# Fitting a nanobody to a leptospiral lipoprotein

How does a binder cover a greasy patch that has charges all around it? That is the problem posed by this site on a TIGR04454 family lipoprotein from a Leptospiraceae bacterium. Its helices expose methionine, leucine and valine, which suit nonpolar partners, close to glutamates and lysines, which need water or polar company.

The target sequence: MKHLSLSILLLLAITVFNCKDQSVSSAECTPVVQSMLGNFGDMNPNATDEEKEKAKVMLTPVLQKECESGKYKLECLKSAKSIAELQNCKN

The starting binder, a nanobody of 116 residues: QVQLQESGGGLVQAGGSLRLSCAASGNTSSILVNGWYRQAPGKEREFVAGINDVRTLYADSVKGRFTISRDNAKNTVYLQMNSLKPEDTAVYYCAAYTFTNPGSYWGQGTQVTVSS

The predicted pose of the binder on its target:
């Protein structure tokens, strides 16, 4: 076994792993986004049930995209209770 | 902060068309979703249409007649309303949902009246 080949494979694995760690999978983000939407109650305190449901439907794909971007700490996103708190979750 | 101002409401005959505009100002880059809602006399405010950078969504009662669109260069959202019916008579409100506190913003509303 060549020493250089093993070291190159280890370095390549580390590089690929670091690139993958910069993004978040859809599967990891789905429960996070659902938690964020469950915490959105104070966003529209006087909104009707229909208004709240439609807002959640429209927000879901955008929040999913933001979560998948890797710009945020996932554990922080899970516990945020307002959009203002989401700003504090940036890496 | 985001400020929203509707315009384009008025009186129109059944079968007619109107185009509503919603001009946004302030921290408009924080807007994630734009929407249109309406409130008829004696009724709760109801969803009409929504738009984000992924898709549009329409209430069943307006599908095929109303079109939401957004001009990002002008920070303006439009609602094209065709084949108007008397039951479309309402005050129309534009809304924006943002990343900033308090998270949602509303205009003052514009009256649309559809006569028989």
């Amino acid at each position: 076994m060549k020493h250089l080949s093993l070291s190159i494979l280890l370095l390549l694995a580390i590089t690929v792993f670091n690139c993958k760690d910069q993004s978040v999978s859809s599967a990891e983000c789905t429960p996070v986004v659902q938690s964020m939407l469950g915490n959105f109650g104070d966003m529209n305190p006087n909104a009707t049930d229909e208004e709240k449901e439609k807002a959640k439907v429209m927000l879901t794909p955008v929040l999913q995209k933001e979560c998948e971007s890797g710009k945020y700490k996932l554990e922080c996103l899970k516990s945020a209770k307002s959009i203002a708190e989401l700003q504090n979750c940036k890496n | 902060q985001v400020q929203l101002q509707e315009s384009g409401g008025g009186l129109v005959q059944a079968g007619g068309s109107l185009r509503l505009s919603c001009a946004a100002s302030g921290n408009t880059s924080s807007i994630l979703v734009n929407g249109w809602y309406r409130q008829a006399p004696g009724k709760e405010r109801e969803f009409v249409a929504g738009i984000n950078d992924v898709r549009t969504l329409y209430a069943d009662s307006v599908k095929g007649r109303f079109t939401i669109s957004r001009d990002n260069a002008k920070n303006t959202v439009y609602l094209q309303m065709n084949s108007l019916k008397p039951e479309d008579t309402a005050v129309y409100y534009c809304a924006a949902y943002t990343f900033t506190n308090p998270g949602s913003y509303w205009g003052q509303g514009t009256q649309v009246t559809v006569s028989s």

Numbering runs sequentially along each chain and follows no antibody scheme. All structures and binding changes here come from computer prediction, with nothing measured in the lab.

In the starting model, the nanobody's CDR1 and CDR2 loops cover the target's Met58, Leu59, Pro61 and Val62. CDR3 reaches the target's Asn44, Ala55, Glu66 and Ile83, and framework residues meet its Glu51 and Lys54. Each candidate changes one binder residue in the parent, meaning the best design so far.

## Y97F

Q: Does Y97F leave predicted binding unchanged?

A: No, it goes down. The binder's Tyr97, in CDR3, rests against the target's Ala55. Phenylalanine keeps the ring and drops only the hydroxyl, yet the model can no longer place the binder reliably. The hydroxyl may help at a partly wet interface, though it has no identified hydrogen bond to the target. Tyrosine stays.

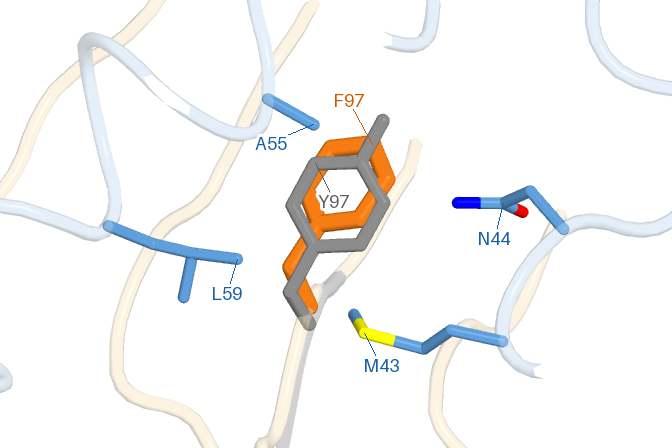
Y97F, laid onto the parent's pose near target Met43, Asn44, Ala55 and Leu59, with the old side chain gray, the new one orange and target residues blue. Throughout, dashed lines are the polar contacts of just the one model drawn; only those that persist from model to model count as bonds in the text.

## L57V

Q: What is the predicted impact of L57V on binding strength?

A: It decreases. Leu57 in CDR2 lies against the target's Met58, and with valine the docking becomes uncertain. Valine is also nonpolar but one carbon shorter, so it may not reach the methionine. The parent keeps leucine.

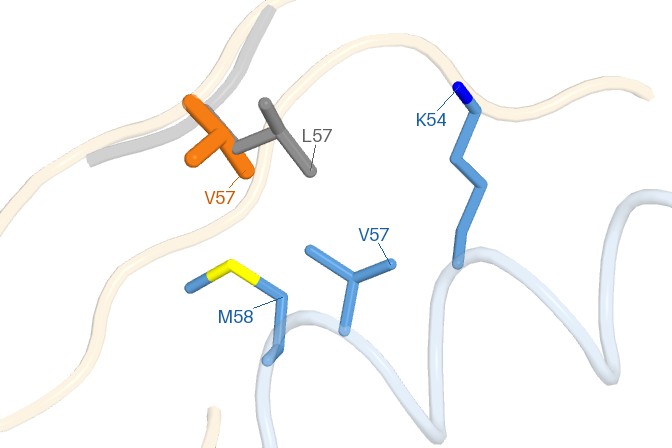
L57V, laid onto the parent's pose beside target Lys54, Val57 and Met58.

## R55L

Q: Should we expect R55L to be a downgrade from the parent?

A: Yes, a predicted downgrade. Arg55 in CDR2 only grazes the target's Met58 and Pro61. Leucine might seem a natural partner for both, but no dependable complex emerges. A position on the rim of the patch may need a side chain that is comfortable in water. Arginine remains.

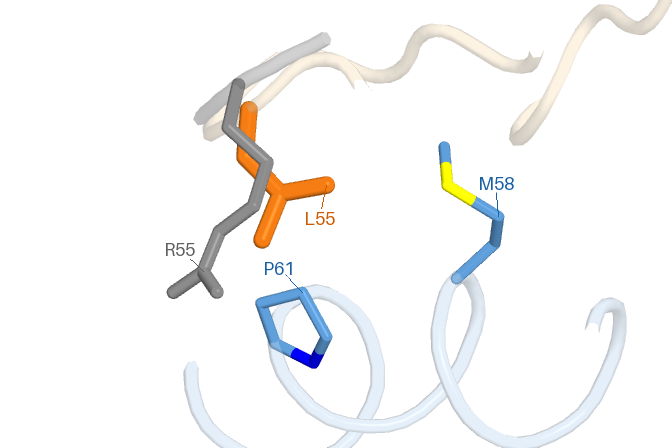
R55L beside target Met58 and Pro61.

## N52Q

Q: Does predicted binding stay the same with N52Q?

A: No, it drops. Asn52 in CDR2 hydrogen-bonds to the backbone of the target's Met58 while nestling against that residue and Val62. Glutamine offers the same amide one carbon farther out, and the binder's placement becomes unreliable. A backbone partner has little freedom to move, so the extra length probably spoils the geometry. The change is dropped.

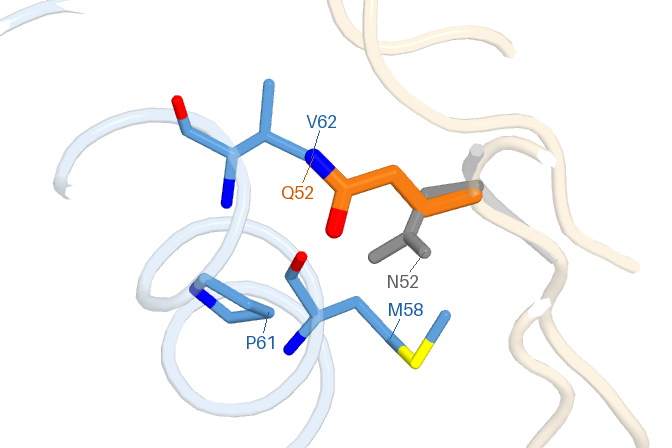
N52Q, laid onto the parent's pose near target Met58, Pro61 and Val62.

## I51K

Q: How is I51K predicted to affect binding strength?

A: Binding weakens. Ile51 in CDR2 just brushes the target's Met58, and the lysine candidate has no well-defined docking. So faint a contact explains little. In nanobodies this residue usually points into the fold, where a charge could unsettle the loop. Isoleucine stays.

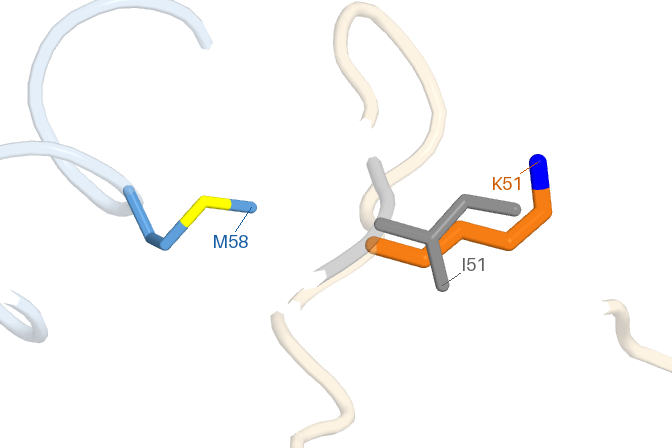
I51K near target Met58.

## G50N

Q: Is G50N a predicted step down from the parent?

A: Yes, a step down. Gly50, at the base of CDR2, makes marginal contact with the target's Met58. With asparagine, the model cannot settle on a binding position. Glycine's lack of a side chain may be what leaves room for the methionine, so the parent is unchanged.

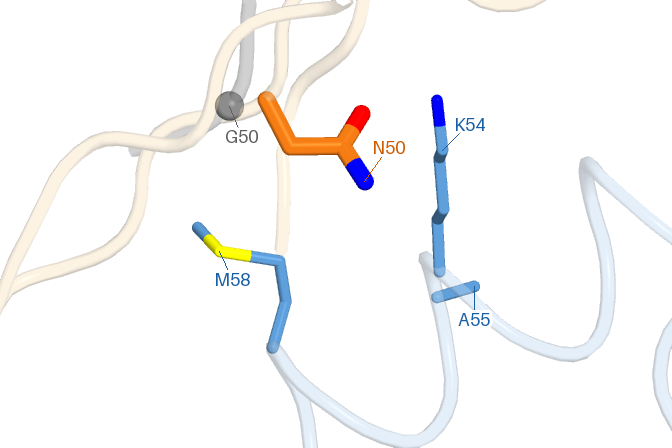
G50N near target Lys54, Ala55 and Met58.

## S104A

Q: Does S104A leave predicted binding where it is?

A: No, it goes up by a large margin. Ser104 in CDR3 hydrogen-bonds to Asn44 in a target loop, whereas alanine makes no persistent contact and the whole binder shifts. The binder's Arg55 now lies against the target's Met58, its Tyr97 against Leu59 and its Phe99 against Met36. In exchange, binder residues Leu32, Val54 and Phe99 let go of the target's Leu59, Pro61 and Ile83, respectively.

The serine's hydrogen bond may have been holding the binder in a less favorable position, which would make it worth giving up. This candidate becomes the parent.

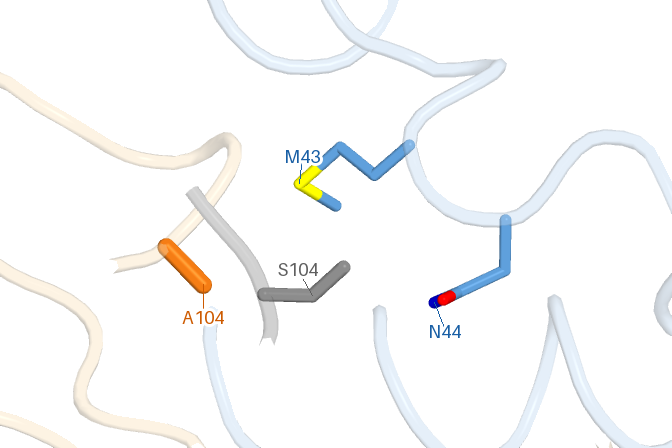
S104A near target Met43 and Asn44.

## R55F

Q: What effect is R55F predicted to have on binding strength?

A: It falls sharply. In the new parent, the binder's Arg55 leans on the target's Met58, and phenylalanine leaves the docking unresolved. Two different nonpolar replacements have now fared worse, suggesting that arginine's charge or flexibility matters more than added grease. Arginine is kept.

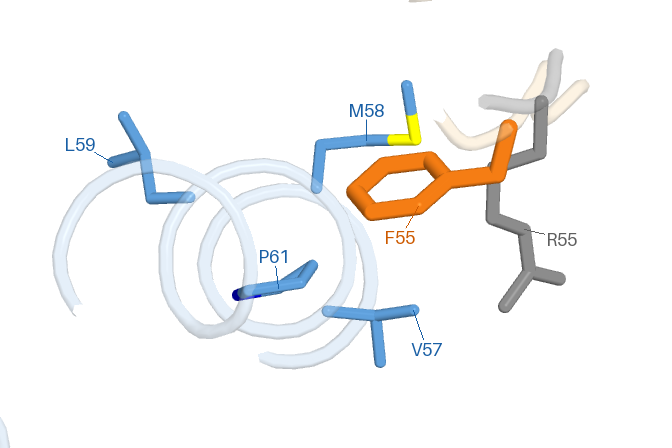
R55F, laid onto the parent's pose near target Val57, Met58, Leu59 and Pro61.

## N101L

Q: Should N101L count as a predicted downgrade?

A: Yes, a large one. Asn101 in CDR3 sits against the target's Ile83. Leucine looks like a good match for isoleucine, but the candidate finds no trustworthy placement. The contact alone does not explain this, although asparagine can support tight turns that leucine suits poorly. The parent stands.

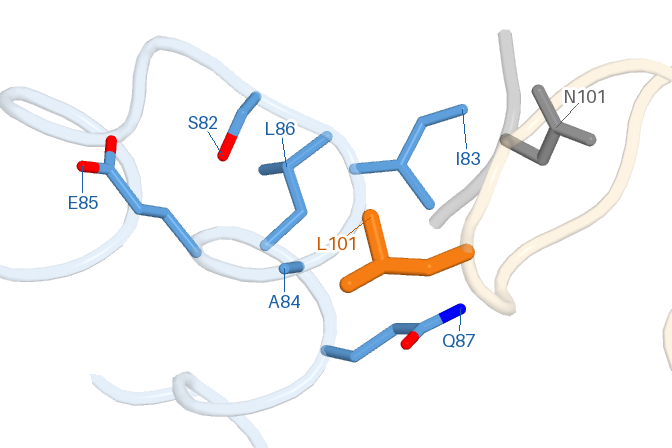
N101L, laid onto the parent's pose beside target residues Ser82 through Gln87.

## V33N

Q: Is predicted binding unchanged by V33N?

A: No, it goes down steeply. Val33 in CDR1 presses on the target's Met58 and Leu59, in the middle of the nonpolar patch. With asparagine, the predicted complex loses definition. The likely cost is burying an amide, which gives up water and gets no hydrogen bonds from these side chains in return. Valine stays.

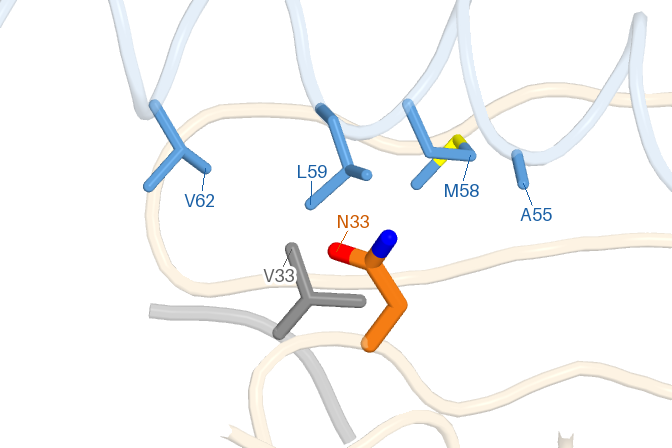
V33N among target Ala55, Met58, Leu59 and Val62.

## Y58F

Q: What does Y58F do to predicted binding strength?

A: It is essentially unaffected. Neither the binder's Tyr58, in CDR2, nor its replacement holds a lasting contact with the target. The same hydroxyl removal that hurts at binder position 97 seems harmless away from the interface. With no clear gain, the parent keeps tyrosine.

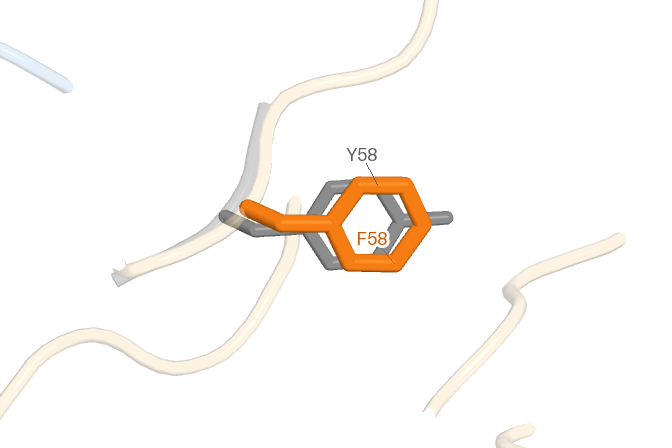
Y58F, with no target residue close enough to be drawn.

## V54L

Q: Should we expect V54L to be a downgrade?

A: No, it is a predicted upgrade. Val54 in CDR2 has had no stable target contact since the binder shifted. Leucine reaches the target's Pro61, restoring a contact seen in the starting design. Its extra length plausibly closes the gap to proline's nonpolar ring. The parent now carries S104A+V54L.

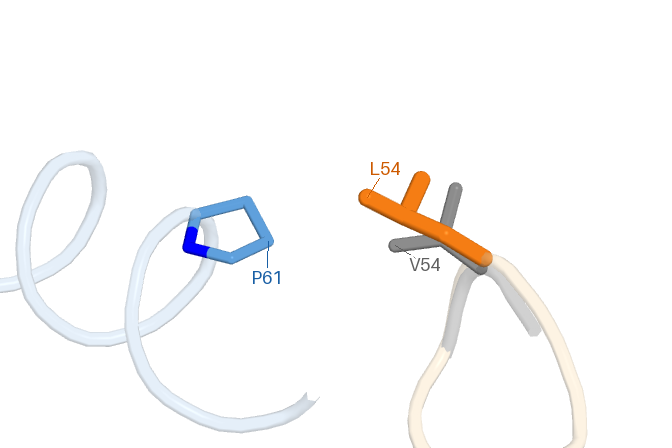
V54L beside target Pro61.

## F99R

Q: Does F99R leave predicted binding unchanged?

A: No, it goes up. Phe99 in CDR3 is well surrounded, touching the target's Met36, Leu63, Glu66, Cys67, Tyr72 and Leu77. Arginine trades that packing for a salt bridge to Glu66 and a contact with Leu86.

Elsewhere, the binder's Leu32 regains the target's Leu59, and the backbone of its Ala104 hydrogen-bonds to the target's Asn44. Binder residues Arg55, Thr100 and Asn101 lose their contacts with the target's Met58, Leu86 and Ile83, respectively. Arginine seems to suit this mixed surface by pairing a charged tip with a hydrocarbon stem, though the wider rearrangement may also contribute. The parent becomes S104A+V54L+F99R.

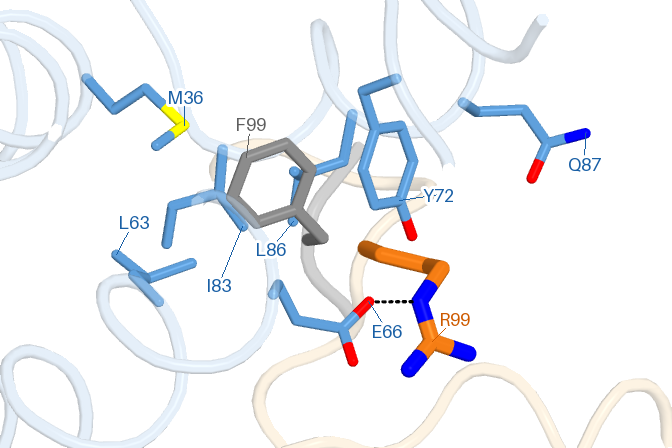
F99R among target Met36, Leu63, Glu66, Tyr72, Ile83, Leu86 and Gln87.

## P102A

Q: What is the expected impact of P102A on binding strength?

A: It decreases greatly. Pro102 in CDR3 rests on the target's Met43 and makes a backbone hydrogen bond to its Asn44. Alanine merely touches Asn44, and the binder moves. Framework residues Glu44, Arg45 and Phe47 lose their packing against the target's Thr48, Glu51 and Glu50, respectively. Proline's rigid ring probably sets the shape of CDR3 and, through it, the angle of the whole nanobody. Proline is retained.

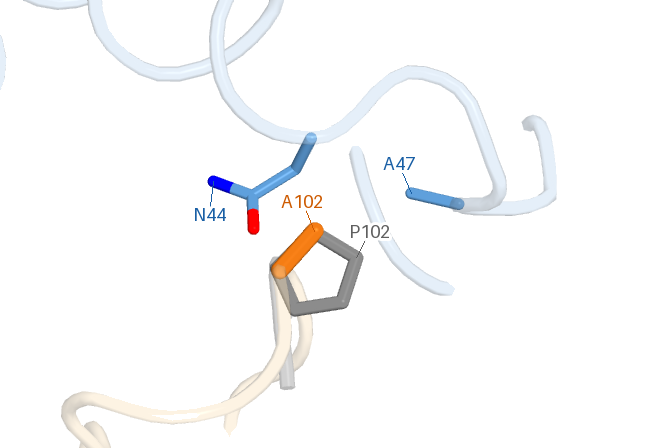
P102A near target Asn44 and Ala47, with the parent laid onto the candidate's pose.

## T98Q

Q: Is T98Q a predicted downgrade from the parent?

A: Yes, a severe one. Thr98 in CDR3 only skims the target's Ile83, and glutamine makes no lasting contact. The larger losses lie elsewhere: the binder's Arg99 loses its salt bridge to the target's Glu66, and its Leu57 leaves the target's Val57. Threonine's branched side chain may hold the backbone in the shape that aims the neighboring arginine. The change is dropped.

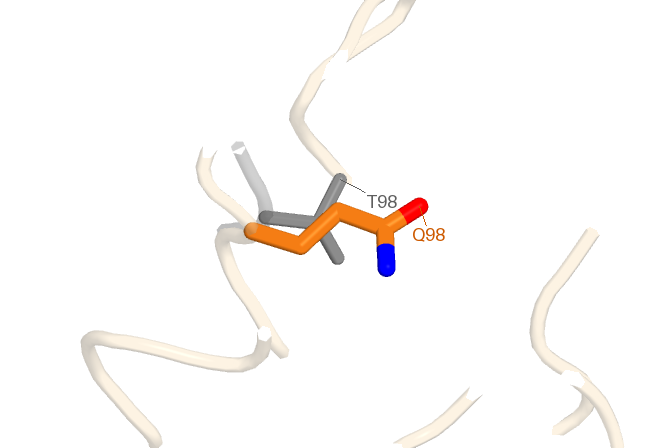
T98Q, with the parent laid onto the candidate's pose and no target residue close enough to be drawn.

## R55K

Q: Does predicted binding stay the same with R55K?

A: Yes, about the same. The binder's Arg55 now touches the target's Pro61, while lysine lies against Met58 instead. Although leucine and phenylalanine were tried in earlier parents, the three results together suggest that this position favors a long, flexible, positively charged side chain. The parent keeps arginine.

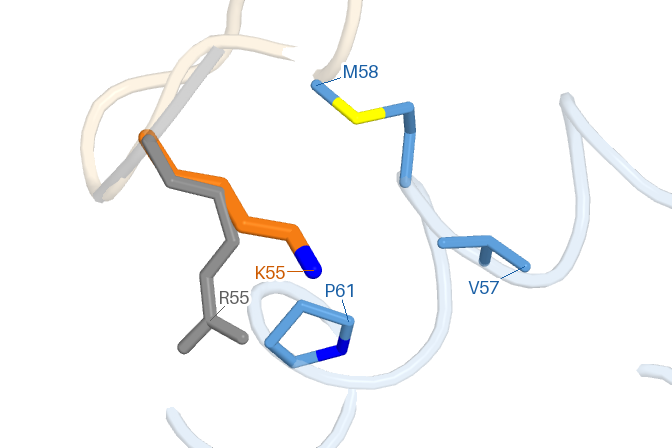
R55K near target Val57, Met58 and Pro61.

## D53E

Q: How does D53E affect predicted binding strength?

A: It is essentially unaffected. Asp53 in CDR2 has no consistent target partner, while the longer glutamate forms a salt bridge with the target's Lys65. Meanwhile, the binder's Arg99 comes close to the target's Lys71, another positive charge. That repulsion may cancel the gain, or an exposed salt bridge may simply be worth little. Aspartate stays.

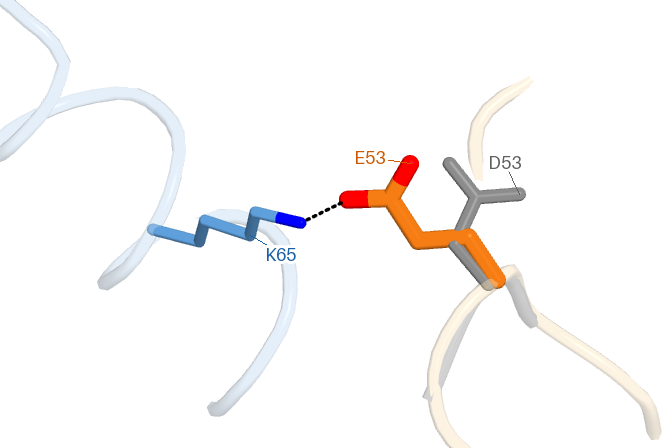
D53E beside target Lys65.

## The resulting design

The best design overall is S104A+V54L+F99R. Its predicted binding is far better than that of the starting nanobody, and its interface is modelled with confidence.

Its sequence: QVQLQESGGGLVQAGGSLRLSCAASGNTSSILVNGWYRQAPGKEREFVAGINDLRTLYADSVKGRFTISRDNAKNTVYLQMNSLKPEDTAVYYCAAYTRTNPGAYWGQGTQVTVSS

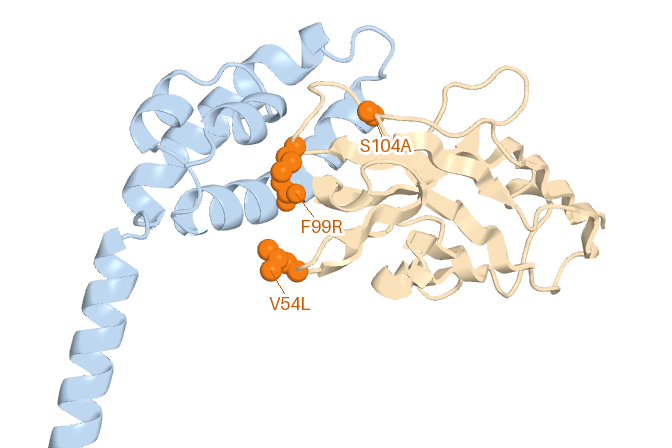
The final complex, with the target pale blue, the binder pale orange and the side chains that differ from the start as orange spheres.

## What this target wants from a binder

Over the target's helical patch from Val57 to Val62, the predictions favor nonpolar side chains of the right reach: the binder's Leu32, Val33, Leu54 and Leu57. Among them, binder position 52 favors the short amide of asparagine, which bonds to the target's backbone. Glycine is preferred at position 50, isoleucine at 51, and arginine or lysine on the rim at 55.

In CDR3, the predictions favor Tyr97 against the target's Phe40, Ala55 and Leu59, and Arg99 paired with its Glu66. The binder's Pro102 and Ala104 meet the target's Asn44 through their backbones, while Thr98 and Asn101 seem to support the loop. The framework adds a further anchor in the model, with Tyr37, Arg45 and Trp106 gathered around the target's Glu51.

The predictions argue against burying a polar group in the nonpolar patch, making the binder's positions 55 or 101 greasy, or replacing the residues that appear to shape CDR3. They also caution against valuing a polar contact for its own sake: a new salt bridge at position 53 brings no clear benefit, while giving up the serine hydrogen bond at 104 brings a large predicted gain.